The target is a bacterial DUF4177 domain-containing protein, or possibly one domain of it: MVEYKVIETSIVTDETLERILNEGTRQGWLFERIQFAMYEGSKRPGMAFVLFTRELPLAAQDSMAP

The starting design is an 81-residue minibinder: MTKKERVQVLRNQLRAYADAMDKEGLKRVLADSQQLLRELQAQMAALGEPNEEEQKLANKVLVIIRFAENFIEVVEEAEAQ

Backbone model:
Amino acid sequence: MVEYKVIETSIVTDETLERILNEGTRQGWLFERIQFAMYEGSKRPGMAFVLFTRELPLAAQDSMAP
Amino acid sequence: MTKKERVQVLRNQLRAYADAMDKEGLKRVLADSQQLLRELQAQMAALGEPNEEEQKLANKVLVIIRFAENFIEVVEEAEAQ
């Protein structure tokens, strides 16, 4: 089973994004992509969304038992 | 030139080309960054057990790649208007 994680930041700098990637990688997450959100009329991103995935062992998942 | 120094050069180039709206410069940064990432991945694979320091450097290059891709799109949208 694949688990997804999205980290959102309004501080869109290389240092902040690197910190997010390094923390995610250390926790066993696989980096997938960064999606930028641009403010109207700006040359710089206003926000970034960092997407990770991870294979989740069955024992770690929530039970849906009735 | 060390791989760390190459990353710093690419960061500086990324900022300069993005500020100038220079699409061709951004494409060169993108291509150079993708090549550096391939070299880092090959180096880590050759060691068989990559260390945290090498992974952090690869993550820096990944960030550069994503910024370059985004800035290229920004320039292309501006050209289409």
């Amino acid at each position: 089973m694949v688990e997804y994680k999205v980290i959102e930041t309004s501080i869109v700098t290389d240092e902040t994004l690197e910190r997010i990637l390094n923390e995610g990688t250390r926790q066993g997450w696989l980096f997938e992509r960064i999606q930028f959100a641009m403010y109207e009329g700006s040359k710089r991103p206003g926000m970034a969304f960092v997407l990770f995935t991870r294979e989740l062992p069955l024992a770690a998942q929530d039970s849906m038992a009735p | 030139m060390t791989k760390k120094e190459r990353v710093q050069v690419l960061r500086n180039q990324l900022r300069a080309y993005a500020d100038a709206m220079d699409k061709e410069g951004l494409k060169r940064v993108l291509a150079d960054s993708q090549q550096l990432l391939r070299e880092l991945q090959a180096q880590m694979a050759a060691l068989g057990e990559p260390n945290e320091e090498e992974q952090k450097l690869a993550n820096k290059v990944l960030v550069i790649i994503r910024f370059a891709e985004n800035f290229i799109e920004v320039v292309e949208e501006a050209e289409a208007q």

The site on the target includes helical residues from Asp14 to Arg26, the strand residues Phe31, Ile34 and Phe36, and nearby loops. The binder meets it mainly through helix 3, with helix 1 alongside. Every structure and outcome here reflects a computed view of the interface rather than an experiment. Each step edits the reference, the best design so far, and is compared with it.

Step 1 combines Asp19→Met and Phe67→Val. Asp19, in binder helix 1, grazes target Lys43, while Phe67, in helix 3, lies against target Val12, Thr13, Asp14, Leu17 and Phe36. The pair is predicted to destabilize the complex greatly and is dropped. No reliable binding pose emerges. Valine is probably too small to replace the ring, although the two edits' effects cannot be separated.

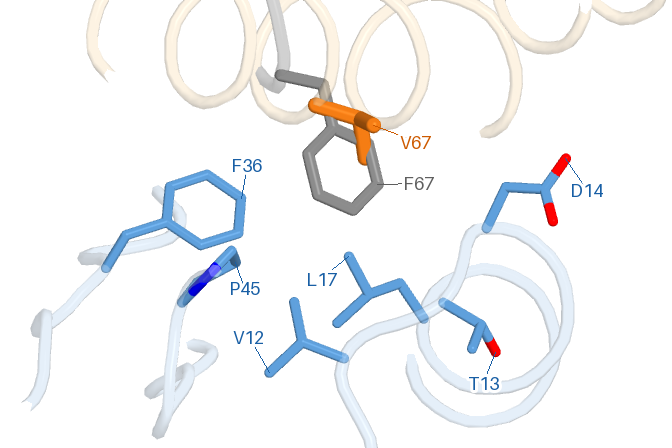
Phe67→Val beside target Val12, Asp14, Leu17 and Phe36, with the old side chain gray, the new one orange and target residues blue. Each close-up shows one of several predicted models, with close polar atoms joined by dashes; the text counts only contacts that most of the models share.

Step 2 makes Arg11→Pro in helix 1 and Glu52→Asp in helix 3. The arginine forms salt bridges with target Asp14 and Glu18, and the glutamate brushes target Arg26. Predicted stability is about unchanged, so the reference stays. Pro11 only skims target Asp14, Asp52 has no lasting partner, and binder Val63 gains contact with target Leu21. The arginine's salt bridges appear dispensable in this combination.

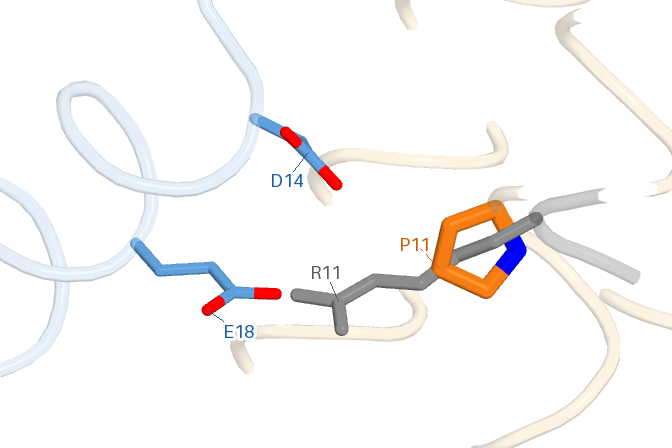
Arg11→Pro, shown with target Asp14 and Glu18.

Step 3 pairs Asp19→Glu, at the fringe near target Lys43, with Lys56→Leu, where helix 3 rests on target Asn22. These edits are predicted to destabilize the complex and are set aside. Glu19 makes no consistent contact, while Leu56 still meets Asn22. Leucine may be a poor neighbor for this polar surface, but the contacts alone do not explain the loss.

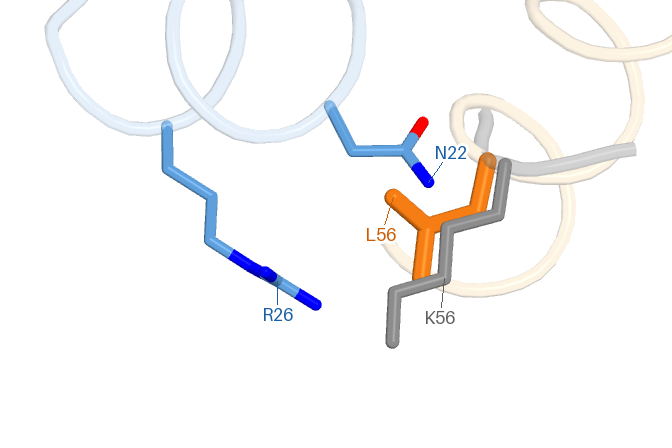
Lys56→Leu, shown with target Asn22 and Arg26.

In step 4 the only edit is Val63→Asn. This helix 3 valine nestles against target Asp14, Leu17 and Glu18. A large destabilization is predicted, and valine stays. The variant cannot be placed on the target with confidence. Asparagine is close in size, so the likely problem is polarity: burying an amide is costly without hydrogen-bond partners to replace water.

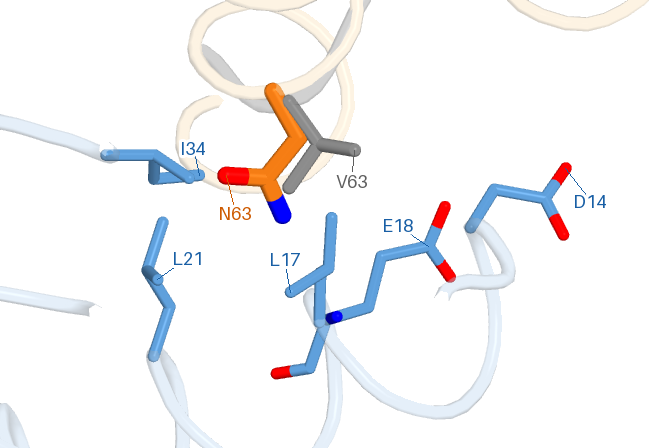
Val63→Asn laid onto the reference pose, among target Asp14, Leu17, Glu18 and Leu21.

Step 5 tries Val63→Leu at the same contact with target Asp14, Leu17 and Glu18. This too is predicted to destabilize the complex greatly and is rejected. Leu63 touches target Leu17, Glu18 and Leu21, and binder Arg15 gains a salt bridge to target Asp14. However, binder Lys60 loses its bridge to target Glu18, and binder Phe67 leaves target Thr13. The longer side chain seems to disturb its neighbors' fit, suggesting that hydrophobicity alone is insufficient.

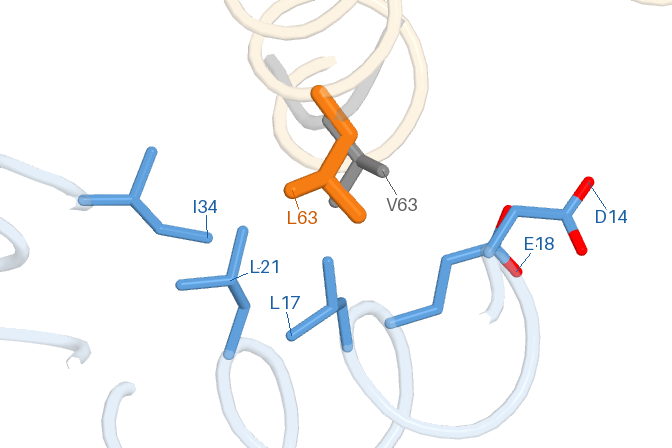
Val63→Leu among target Asp14, Leu17, Glu18 and Leu21.

Step 6 introduces Arg11→Phe and Glu52→Phe, replacing the salt-bridge partner of target Asp14 and Glu18 and a light contact with target Arg26. The complex is predicted to be much less stable, and neither edit is kept. There is no dependable pose to inspect. Since proline and aspartate are tolerated at these positions, bulky rings beside charged target residues are a likelier cause than the missing arginine.

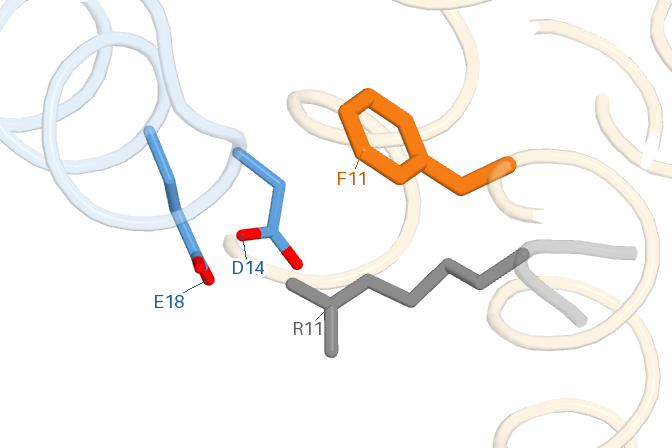
Arg11→Phe beside target Asp14 and Glu18.

Step 7 joins Asp19→Glu to Lys56→Ala, again changing the neighbors of target Lys43 and Asn22. The predicted effect is roughly neutral, and the reference stands. Glu19 has no regular partner, and Ala56 scarcely reaches Asn22. Because step 3 shares the glutamate, its loss points to adding leucine at position 56 rather than removing lysine.

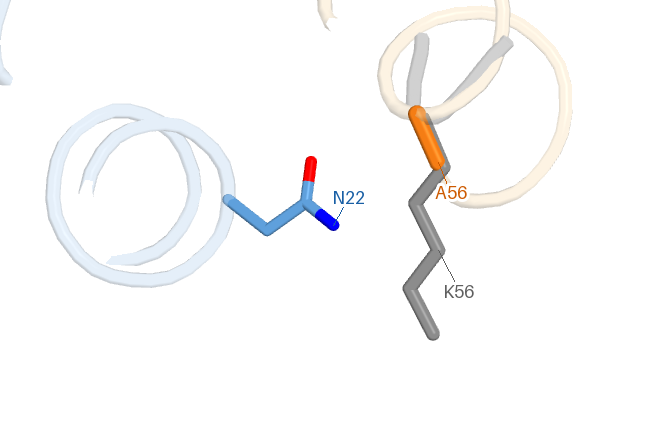
Lys56→Ala beside target Asn22.

Step 8 makes Asn59→Ile and Arg66→Leu in helix 3. Asn59 lies on target Leu21 and hydrogen-bonds to target Asn22 and Thr25, while Arg66 rests on target Phe31 and Ile34. Together the edits are predicted to destabilize the complex, so both are discarded. Ile59 touches Leu21 and Asn22 without the hydrogen bonds, Leu66 adds target Phe36 to its position's contacts, and binder Lys56 parts from Asn22. The lost hydrogen bonds may outweigh the new packing, though either edit could be responsible.

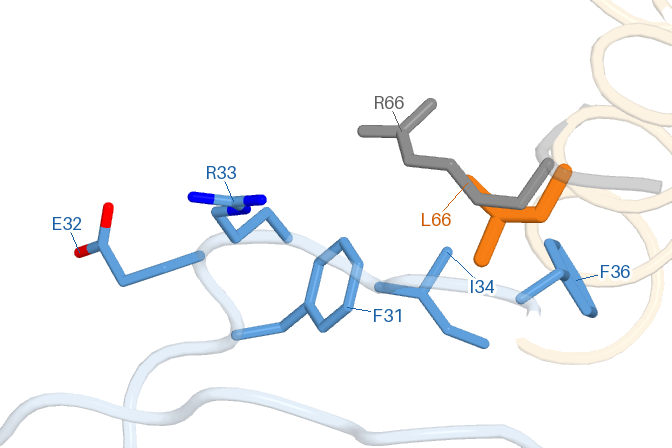
Arg66→Leu, shown with target Phe31, Ile34 and Phe36.

Step 9 combines Phe67→Asn with Phe71→Tyr. The first ring covers the target patch around Val12, Leu17 and Phe36, and the second, a helical turn away, just reaches target Lys43. The prediction is a large destabilization, leaving the reference in place. Asn67 trades the packing for a hydrogen bond to target Asp14, while Tyr71 remains marginal. That bond probably cannot compensate for a broad nonpolar contact.

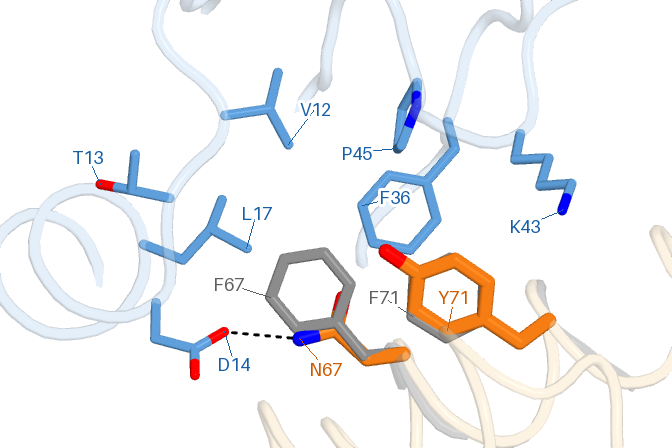
Phe67→Asn and Phe71→Tyr, with target Val12, Asp14, Leu17, Phe36 and Lys43.

Step 10 brings Glu54→Leu and Leu62→Met into helix 3. Glu54 has no persistent target contact, whereas Leu62 sits against target Leu21 and Phe31. The pair is predicted to stabilize the complex, and this variant becomes the reference. Leu54 stays off the interface, and Met62 retains only Phe31, so the contacts do not account for the gain. Flexible methionine may fit more comfortably, or leucine may support the binder's helix.

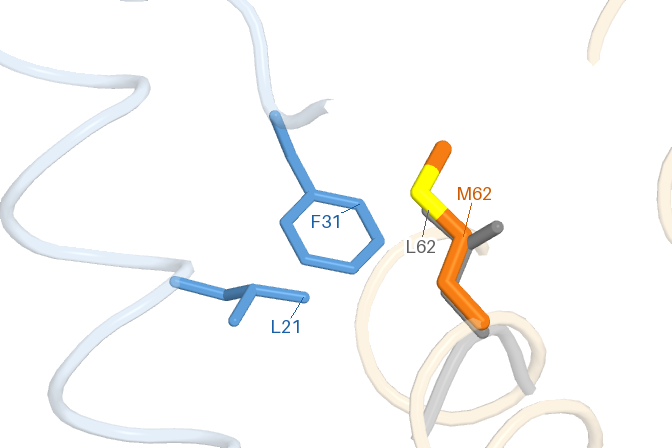
Leu62→Met beside target Leu21 and Phe31.

Step 11 applies Val63→Lys and Phe67→Thr to residues that both press on target Asp14 and Leu17. These edits are predicted to destabilize the complex severely and are not retained. No convincing bound arrangement appears. A long, charged side chain and a small, polar one are plausibly both mismatched to the nonpolar surface around Leu17.

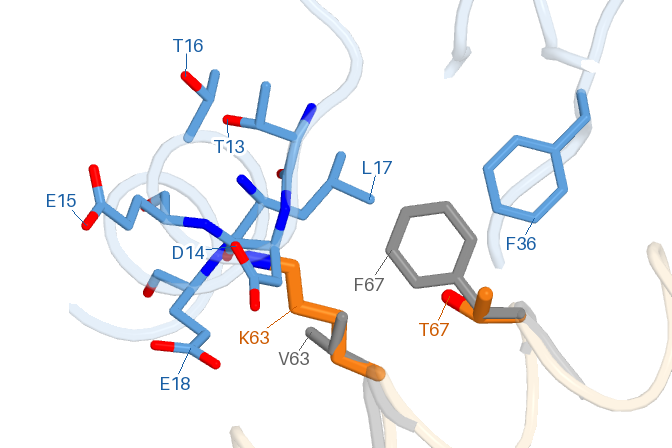
Val63→Lys and Phe67→Thr laid onto the reference pose, with target Asp14, Leu17, Glu18 and Phe36.

Step 12 tests Arg15→Phe alone, at a helix 1 position in faint contact with target Asp14. The edit is predicted to stabilize the complex and enters the reference. Phe15 now rests against Asp14. Although arginine has the complementary charge, the flat, rigid ring may offer a better surface for packing here.

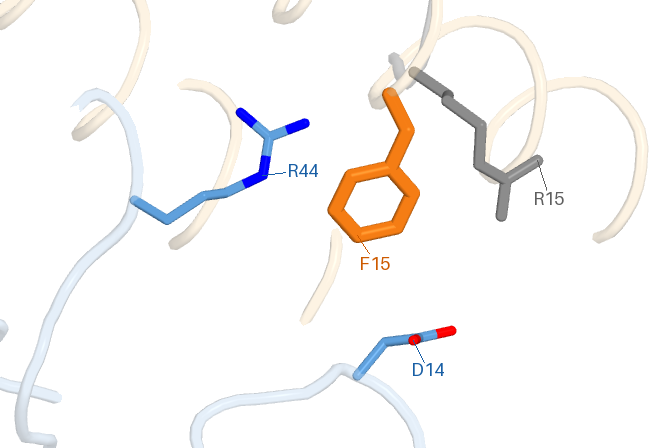
Arg15→Phe, shown with target Asp14 and Arg44.

Step 13 makes Asn70→Val where helix 3 meets target Phe36. Predicted stability hardly moves, and asparagine is retained. Val70 touches the same ring, suggesting that this contact depends more on a modestly sized side chain than on its polarity.

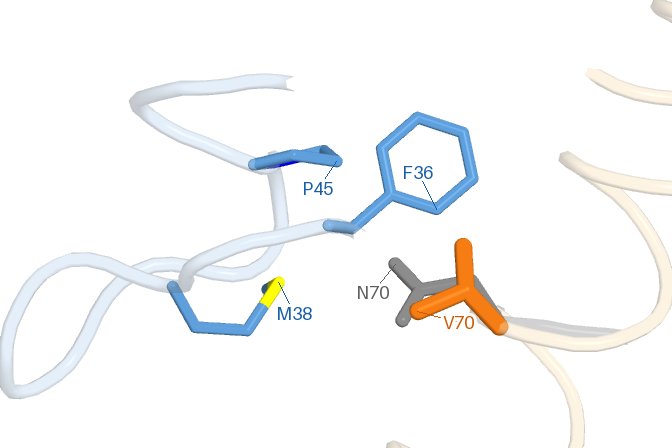
Asn70→Val beside target Phe36, Met38 and Pro45.

Step 14 pairs Arg11→Thr with Phe15→Glu. Both old residues engage target Asp14, the arginine by a salt bridge and the ring by packing. Destabilization is predicted, so the reference holds. Thr11 only grazes Asp14, Glu15 finds no stable contact, and binder Lys60 loses its salt bridge to target Glu18. Removing the ring and placing negative charge near an acidic surface could both contribute.

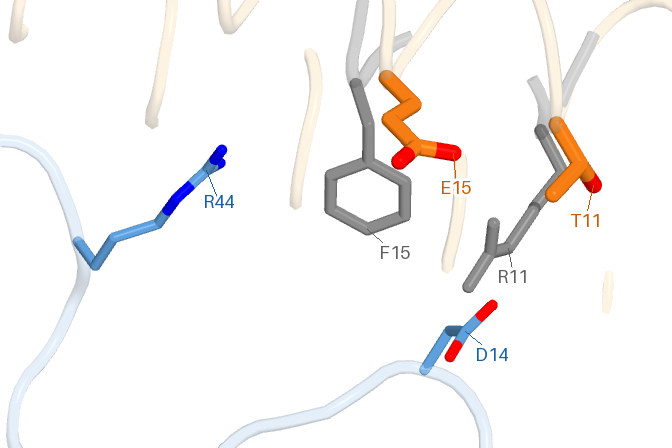
Arg11→Thr and Phe15→Glu, with target Asp14 and Arg44.

Step 15 makes Val7→Ala and Arg66→Ser. Val7, in helix 1, has no sustained target contact, while Arg66 in the current reference spans target Phe31, Ile34 and Phe36. The combination is predicted to stabilize the complex, and both edits are carried forward. Ala7 remains out of contact, Ser66 keeps Ile34 and Phe36, and binder Val63 gains target Leu21. A smaller, uncharged residue may let helix 3 settle against the hydrophobic strands, but a contribution from Ala7 cannot be excluded.

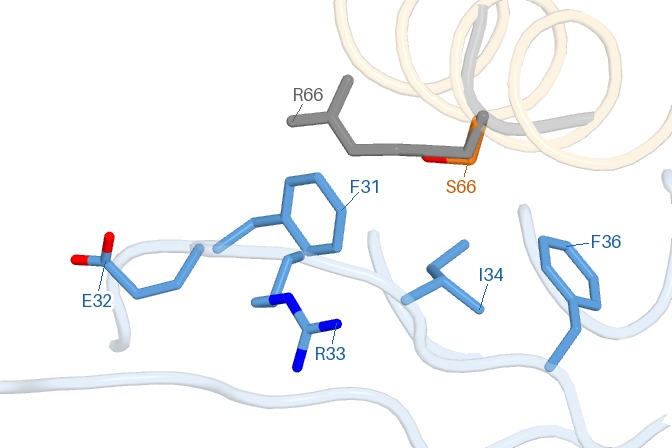
Arg66→Ser, shown with target Phe31, Ile34 and Phe36.

Step 16 combines Lys60→Tyr and Val63→Ser in helix 3. Lys60 lies along target Glu18 and forms a salt bridge with it, and Val63 contacts target Asp14, Leu17, Glu18 and Leu21. The edits are predicted to destabilize the complex and are dropped. Tyr60 touches Asp14 and Glu18, hydrogen-bonding to the former, and binder Phe71 gains target Pro45, but Ser63 makes only glancing contacts. The additions apparently fail to repay the lost valine packing and salt bridge.

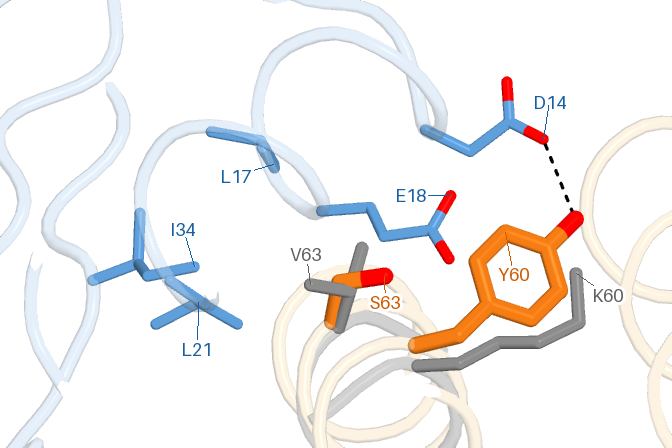
Lys60→Tyr and Val63→Ser among target Asp14, Leu17, Glu18 and Leu21.

The best design overall is the reference from step 15, carrying Val7→Ala, Arg15→Phe, Glu54→Leu, Leu62→Met and Arg66→Ser. Its interface is modelled with confidence, and its complex is predicted to be far more stable than that of the starting design.

Its sequence is: MTKKERAQVLRNQLFAYADAMDKEGLKRVLADSQQLLRELQAQMAALGEPNEELQKLANKVMVIISFAENFIEVVEEAEAQ

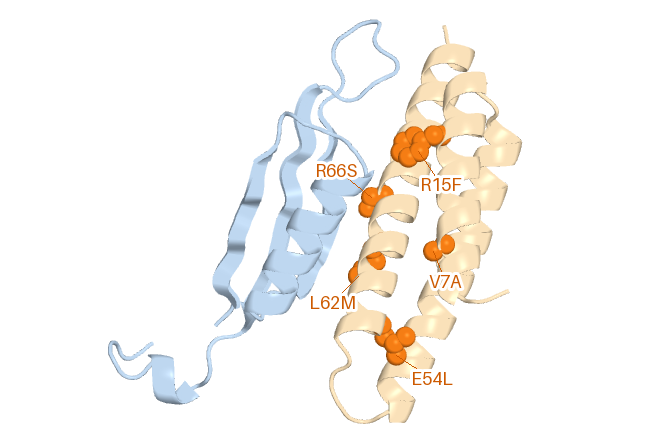
The whole final complex, with the target pale blue, the binder pale orange and side chains that differ from the start as orange spheres.

Against this target, the predictions favor a helix anchored by binder Val63 and Phe67. Position 63 calls for a compact hydrophobic side chain against target Leu17 and its neighbors, since both polar asparagine and larger leucine fare badly. Position 67 appears to need a broad ring reaching from target Val12 to Phe36. Every variant with a smaller residue there does much worse, though each carries a second edit.

Around that center, the favored binder has Phe15 against target Asp14, the one gain traced to a single edit. It keeps Asn59 hydrogen-bonded to target Asn22 and Thr25, and Lys60 paired with target Glu18. Facing the target strands, it uses flexible Met62 and small Ser66, each supported only together with an edit outside the interface. Binder position 70 accepts asparagine or valine, and position 56 lysine or alanine.

The predictions argue against leucine at binder position 56 and against three combinations: phenylalanines at 11 and 52, threonine at 11 with glutamate at 15, and isoleucine at 59 with leucine at 66. They favor closely fitted nonpolar side chains at the center, with polar partners preserved for target Glu18, Asn22 and Thr25.